User: The target is a cell division protein from Deinococcus.
Target sequence: MPTIILSSTINAPIDVVFDLSRSIDLHMIGAAHTRERAIAGRTSGLIGLGEDVTWKATHFGLPFTLSTRVTRLERPYYFVSELVSGPFKSLKHEHRFRILKNGETEMKEIFEFKLPLGFMGSAAERVFLTRYFQRFLSYRNNAILQYAETDEWMDLLHPPIHAPAEWQFG
Starting binder: DKIYVYIDDKGRIVIIQEFDEYDDNGIATPVIVREIIDIKDDGSIDIDIVYTPRNRNGDLRTITVEIKV

A model of the two together, with the target as the first chain:
Amino acid sequence: MPTIILSSTINAPIDVVFDLSRSIDLHMIGAAHTRERAIAGRTSGLIGLGEDVTWKATHFGLPFTLSTRVTRLERPYYFVSELVSGPFKSLKHEHRFRILKNGETEMKEIFEFKLPLGFMGSAAERVFLTRYFQRFLSYRNNAILQYAETDEWMDLLHPPIHAPAEWQFG
Amino acid sequence: DKIYVYIDDKGRIVIIQEFDEYDDNGIATPVIVREIIDIKDDGSIDIDIVYTPRNRNGDLRTITVEIKV
Repeated sequence: MPTIILSSTINAPIDVVFDLSRSIDLHMIGAAHTRERAIAGRTSGLIGLGEDVTWKATHFGLPFTLSTRVTRLERPYYFVSELVSGPFKSLKHEHRFRILKNGETEMKEIFEFKLPLGFMGSAAERVFLTRYFQRFLSYRNNAILQYAETDEWMDLLHPPIHAPAEWQFG
Repeated sequence: DKIYVYIDDKGRIVIIQEFDEYDDNGIATPVIVREIIDIKDDGSIDIDIVYTPRNRNGDLRTITVEIKV
């Protein structure tokens, strides 16, 4: 079972990092190169416990649809998304957050997946595909870092008070 | 952009990539990525990646990646 573990240290409050990591809007910003869009379920704002999101994106020139559900959420320390439907046999994406001694936030992502029964890819194909998913996750991780460590998170999480009362994550 | 590939003294594949990341204003920031691939006797593959992007304030950050295949 291929496993990807990303670890980063972010100079921002844990609540900010946690909420950015579950922002549907930031997810689409960090995946713009695949034209990923939320097309069903929670399509904007912050995804919560028990909610689904369905993504449509292009990978290797082909359209793919993926649906996941938040199955556990313990704000601001932990949440898990798991496969509902898509081109995987199973998928689990775990997010863990803790406050470090210097006040920074450690974010750890654990992404585990299994391909459908009968997939017999060579070792080189498995490494290639796993690295593709890792680069995708790293782009999103970097977007969270950039928004959390600047004033940009305010626009996503706390829209300006003088703006119309519209959902900025949505 | 530069790519260096060699085998270390433990038989692991080391890949070092040097490239520029560009911000919205076209300003380039150099990035170095070190990747170590360990193909084990049982056929399992471990990959460790370390890279140090800059945030928009110019501070270096370290991101680590562990992959098991």
All structures here, and all verdicts on whether binding rises, falls or holds, are computed rather than measured.

Do R54L and R56Y improve the binder's hold on the target?

Expert: No, predicted binding is far worse. The binder's Arg56 hydrogen-bonds through its backbone to target Gln146, rests against Thr150 and forms a salt bridge with Glu152, while Arg54 only grazes Gln146. Without both arginines, no reliable pose emerges. The starting design remains the template, the best so far on which each candidate is built.

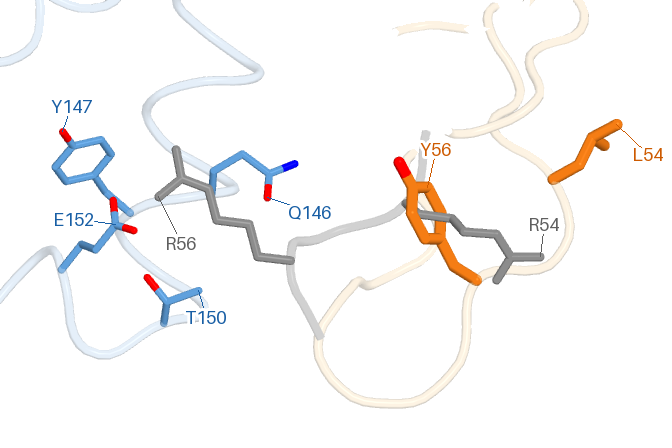
R54L and R56Y overlaid on the template's pose near Gln146, Thr150 and Glu152, with old side chains gray, new ones orange and target residues blue. Throughout, dashed lines are the polar contacts of just the one model drawn; a bond that most other predictions lack is treated as absent in the text.

User: Is the candidate with E35Y, R56K and I63L an improvement over the template?

Expert: No, it is a large predicted step backward, with no trustworthy pose. Tyrosine cannot reproduce the salt bridge from binder Glu35 to target Arg131. The other mutations are conservative, and Ile63 only brushes the target's Ser7, Ser8 and Asn141.

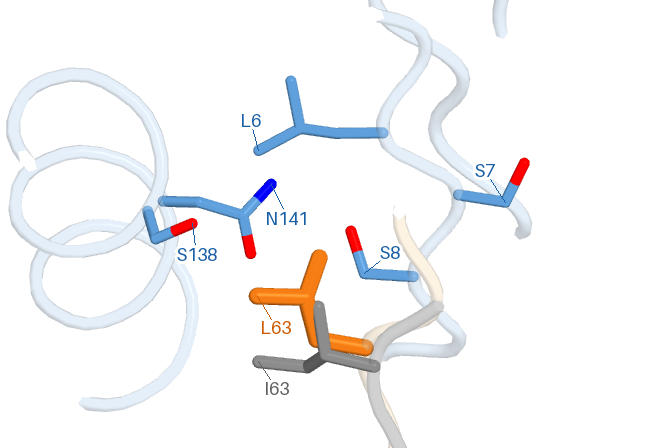
I63L beside target Ser7, Ser8 and Asn141.

User: Will E35Y and R56K alone let the binder engage more strongly?

Expert: No, far less strongly in the prediction, and again the pose is uncertain, so the loss does not require I63L. Lysine keeps position 56 positive, which makes removing the Glu35 charge the likelier cause, though neither mutation is isolated.

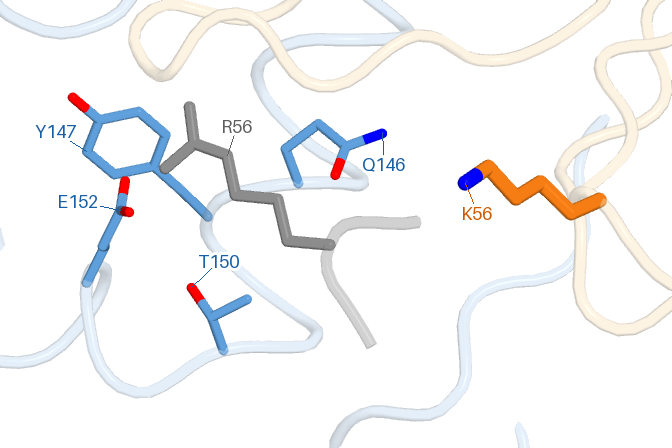
R56K overlaid on the template's pose near target Gln146, Thr150 and Glu152.

User: What happens to binding if I introduce N55Y and I67L?

Expert: Predicted binding decreases sharply. The binder's Asn55 hydrogen-bonds to target Glu149, and Ile67 lies against Ile4, Thr130 and Gln134. A bulky ring or a differently branched side chain might disturb either site, but no dependable pose shows which.

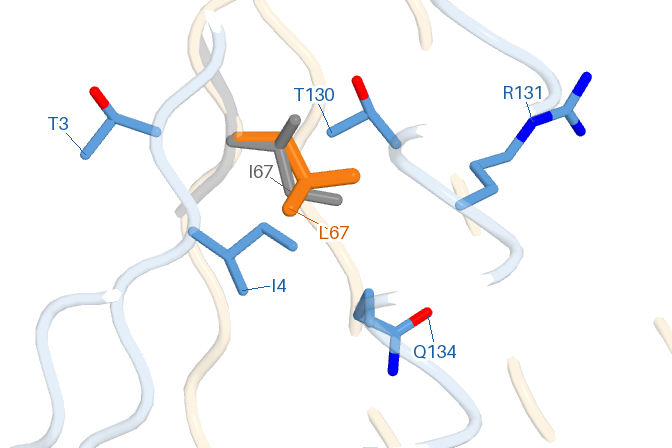
I67L near target Ile4, Thr130 and Gln134.

User: Gain, loss or no change from I45M and R61Q?

Expert: A large predicted loss, with the binder's placement unresolved. Its Arg61 lies along target Leu145 and pairs with Glu149, a salt bridge that neutral glutamine cannot make. That looks costlier than replacing Ile45, which hardly reaches target Ala123 and Val127.

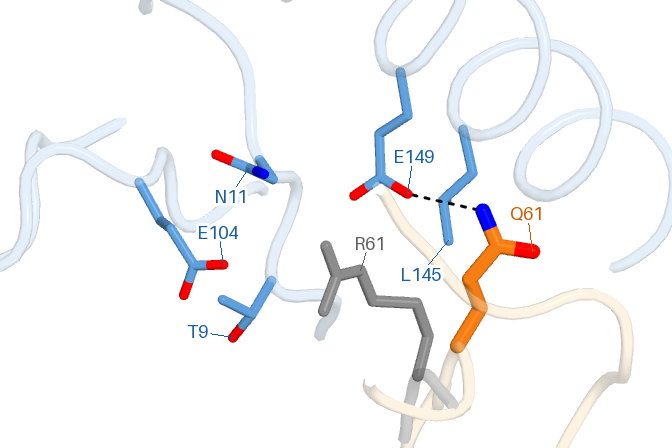
R61Q near target Leu145 and Glu149.

User: Do E35A and Y51S weaken the interaction?

Expert: Yes, greatly, according to the prediction, which finds no convincing pose. Alanine removes the salt bridge to target Arg131. The binder's Tyr51 has no consistent target contact here, though losing its ring could affect the binder's own sheet.

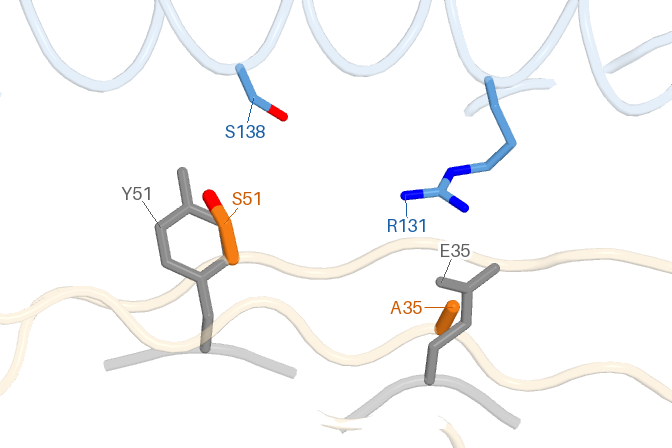
E35A and Y51S overlaid on the template's pose near target Arg131 and Ser138.

User: Do F19Y and V69I improve binding?

Expert: Yes, predicted binding improves, and this candidate becomes the template. The binder's Ile69 touches target Arg126, Val127 and Thr130 just as valine does, and neither ring at position 19 makes a steady contact. The extra carbon may fill space better, but the contacts don't explain the gain.

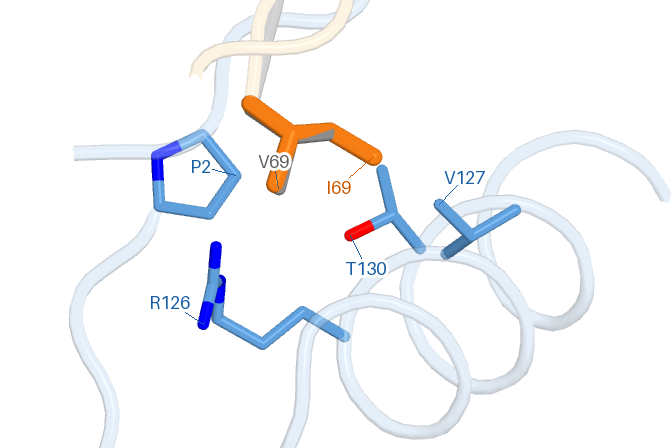
V69I near target Arg126, Val127 and Thr130.

User: Is the E21Q and P53F candidate an improvement over that template?

Expert: Yes, a large predicted improvement, so both mutations carry forward. Neither old residue engages the target steadily. Now the binder's Gln21 rests on target Tyr139 and hydrogen-bonds to Asn142, while Phe53 covers Asn142 and Leu145. Binder Tyr51 also gains a hydrogen bond to Gln134, although Arg61 loses a salt bridge to target Glu104. Broader coverage of this helix probably explains the gain.

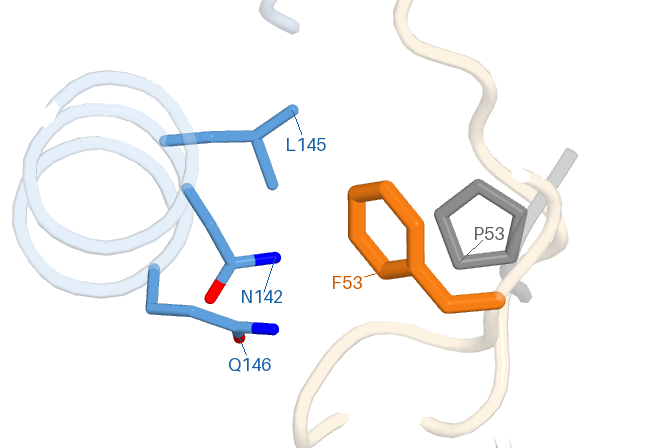
P53F near target Asn142, Leu145 and Gln146.

User: Will Y22L, Y51F and I67K let it engage more strongly?

Expert: No, it is predicted to engage far less strongly. Binder Phe51 lacks the hydroxyl that bonds to target Gln134, and Leu22 loses a faint contact with Tyr139. Lys67 makes its own hydrogen bond to Gln134 but brings a charge against nonpolar target Ile4. Next door, the backbone bond from binder Lys68 to target Thr3 disappears, suggesting that the paired strands loosen.

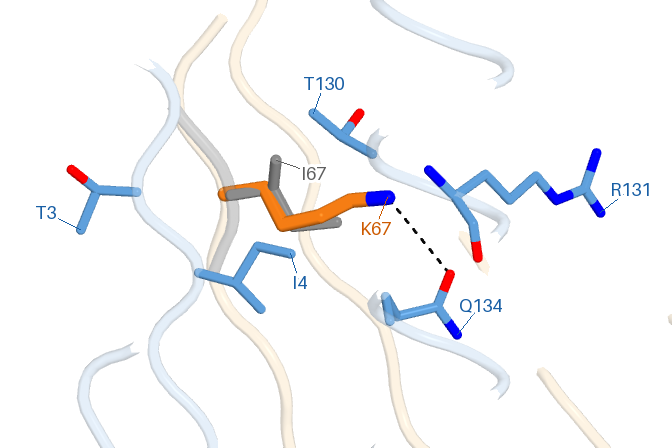
I67K near target Thr3, Ile4 and Gln134.

User: Suppose I introduce Y22N, E35I and V65E. What happens?

Expert: Predicted binding drops steeply, and no credible pose remains. Binder Ile35 cannot pair with target Arg131, and Asn22 removes a ring that skims Tyr139. Glu65 puts a charge where valine sits against target Gln134, which may be costly in a sheltered spot.

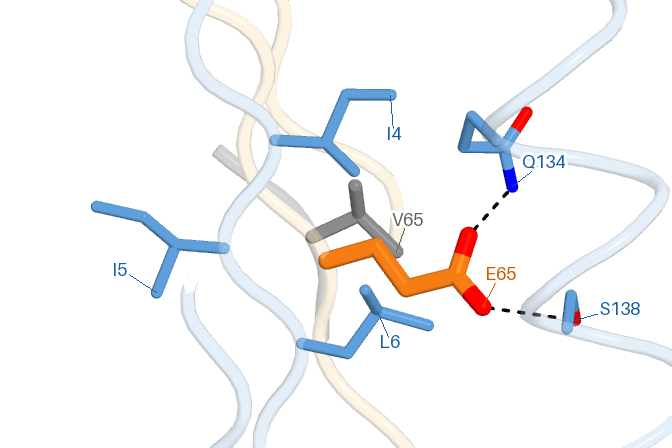
V65E near target Leu6, Gln134 and Ser138.

User: Gain, loss or no change from Y22F and R56F?

Expert: No real change is predicted, so the template stays. Binder Phe56 keeps the backbone bond and packing with target Gln146 but gives up Thr150 and the Glu152 salt bridge. Phe22 loses its slight touch on Tyr139. Arginine's charge at 56 thus seems dispensable in this template.

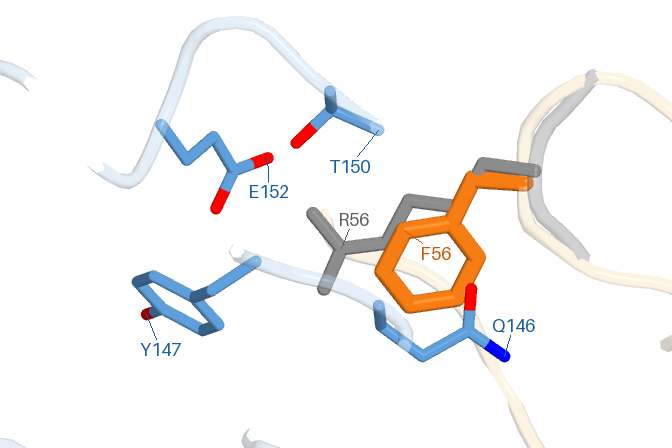
R56F near target Gln146, Thr150 and Glu152.

User: Do E35R, R56F and I63V weaken the interaction?

Expert: Yes, the predicted interaction is much weaker. Binder Arg35 places a positive charge beside target Arg131, a plausible source of repulsion. Val63 also shifts from the target's Asn141 and Asn142 to Leu6 and Ser8. R56F is tolerated in the previous candidate, although here it loses its backbone bond to Gln146.

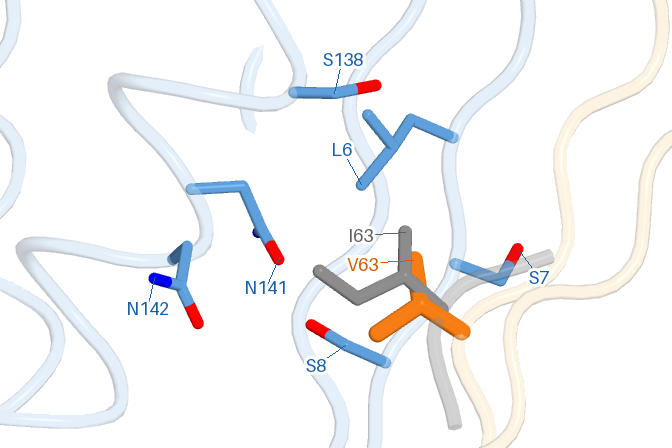
I63V among target Leu6, Ser8, Asn141 and Asn142.

User: Do I39F, I49V and K68F improve binding?

Expert: Yes, predicted binding improves, and all three join the template. Binder Phe39 reaches target Val127, and Phe68 keeps the backbone pairing with Thr3 while adding contact with Ile5. The smaller Val49 keeps Gln134 but leaves Arg131. Elsewhere, binder Gln17 and Tyr19 pick up target Arg135, while Asn57 loses a bond to the Glu149 backbone. The added hydrophobic contact probably helps, though no mutation earns the credit alone.

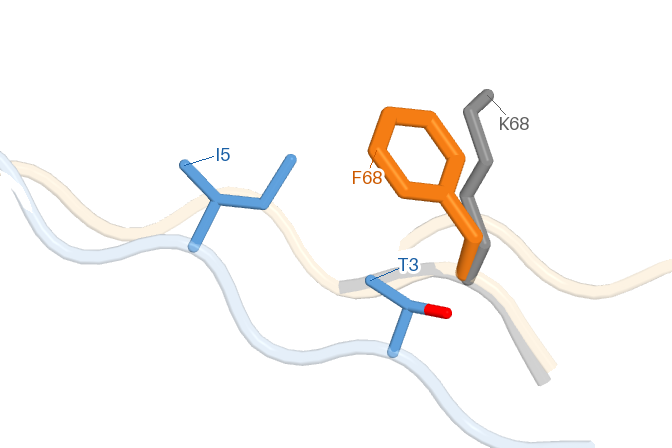
K68F near target Thr3 and Ile5.

User: Is the T62Q and T64I candidate an improvement?

Expert: No, it is predicted to be on par, and the template is kept. Binder position 62 only skims target Ser7 and Ser8 either way. Position 64 bonds to Ser7 backbone to backbone, which isoleucine does as readily as threonine.

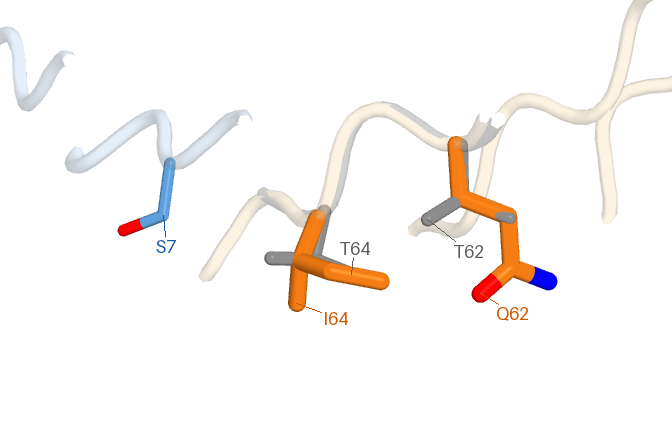
T62Q and T64I beside target Ser7.

User: Will N25K, I45T and T64I make it engage more strongly?

Expert: No, about as strongly in the prediction, so none is carried forward. Binder Lys25 comes near target Glu152 without forming a salt bridge. Thr45 preserves the contact with Val127, and Ile64 again keeps the backbone bond to Ser7.

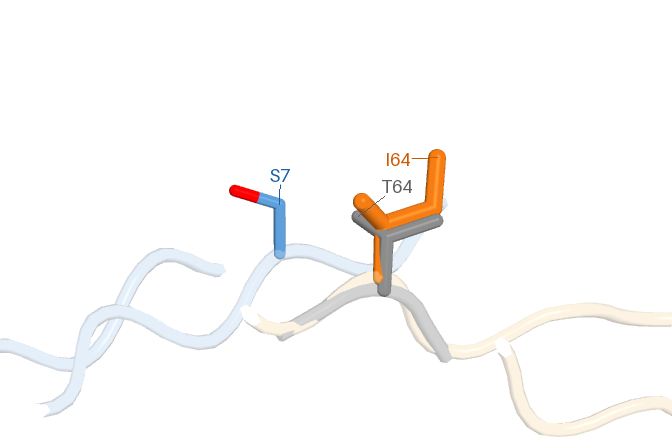
T64I beside target Ser7.

User: What happens with Q21E and F53L?

Expert: Predicted binding stays put, and so does the template. Binder Glu21 still rests on target Tyr139 but loses the hydrogen bonds to Asn142 and the Tyr139 backbone. Leu53 keeps Asn142 but not Leu145. Binder Gln17 and Tyr19 lose contacts too, while new packing from Ile45, Ile47 and Val65 may compensate.

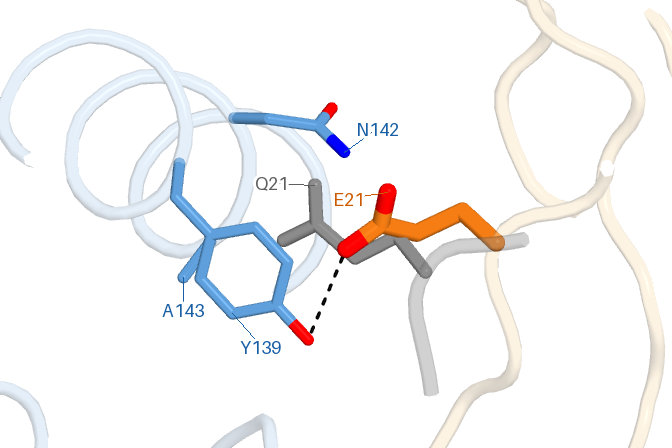
Q21E near target Tyr139, Asn142 and Ala143.

User: Gain, loss or no change from F53Y and F68Y?

Expert: A predicted loss. Binder Tyr68 keeps its contacts with target Thr3 and Ile5, but Tyr53 makes only glancing contact with Asn142 and Leu145, perhaps because its hydroxyl fits poorly there. Binder Gln17 and Tyr19 also let go, but that happens in the previous candidate without an overall cost.

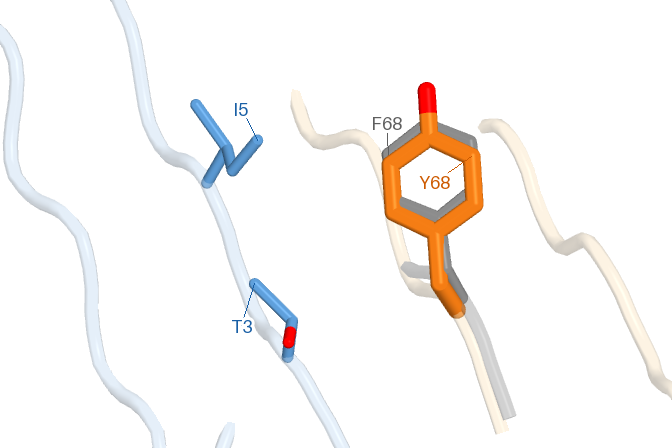
F68Y near target Thr3 and Ile5.

User: Do E35D and R61H weaken the interaction?

Expert: Yes, the predicted interaction weakens. In this template, binder Glu35 bridges both target Arg131 and Arg135, whereas the shorter aspartate reaches only Arg131. His61 stays on target Leu145 but trades the Glu149 salt bridge for a hydrogen bond. Reach and charge probably matter, though the two effects are not separated.

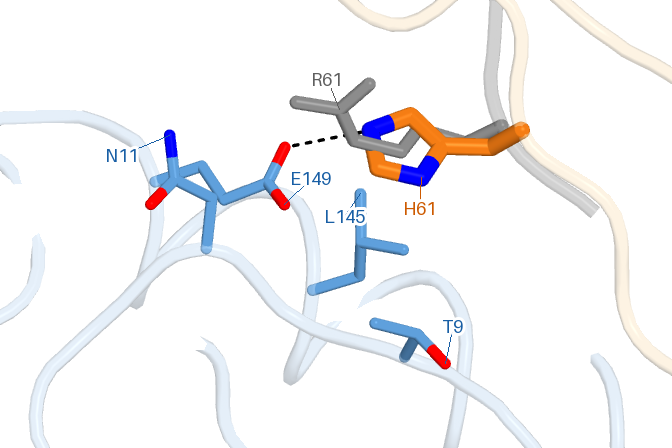
R61H near target Leu145 and Glu149.

User: Which design is best overall, and what does this target want from a binder?

Expert: The best carries F19Y, E21Q, I39F, I49V, P53F, K68F and V69I. It has a confidently modelled interface and is predicted to bind far better than the start.

Final sequence: DKIYVYIDDKGRIVIIQEYDQYDDNGIATPVIVREIIDFKDDGSIDIDVVYTFRNRNGDLRTITVEIFI

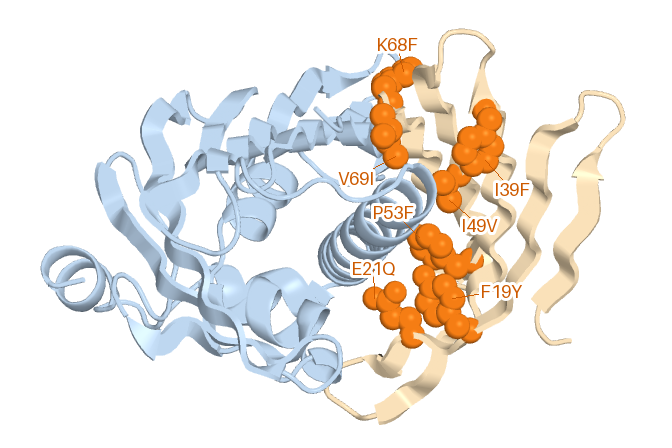
The final complex, with the target pale blue, the binder pale orange and side chains that differ from the start as orange spheres.

The predictions favor a binder strand that pairs positions 64, 66 and 68 with the backbone of target Ser7, Ile5 and Thr3. Nonpolar side chains suit this strand: Ile63, Val65, Ile67, Phe68 and Ile69, with Phe39 joining Ile69 on target Val127.

Along the target's helix, they favor binder Glu35 facing Arg131 and Arg135, Tyr51 hydrogen-bonding to Gln134, and Arg61 and Asn55 meeting Glu149. Binder Gln21 and Phe53 cover the region around target Asn142, though glutamate and leucine together do about as well. Binder positions 22, 25, 45, 56, 62 and 64 each tolerate a replacement.

The predictions argue against removing, reversing or shortening the acid at 35, replacing Arg61, dropping the hydroxyl at 51, adding one at 53, or putting a charge at 65 or 67. Each of these comes with other mutations, so the individual blame is an inference.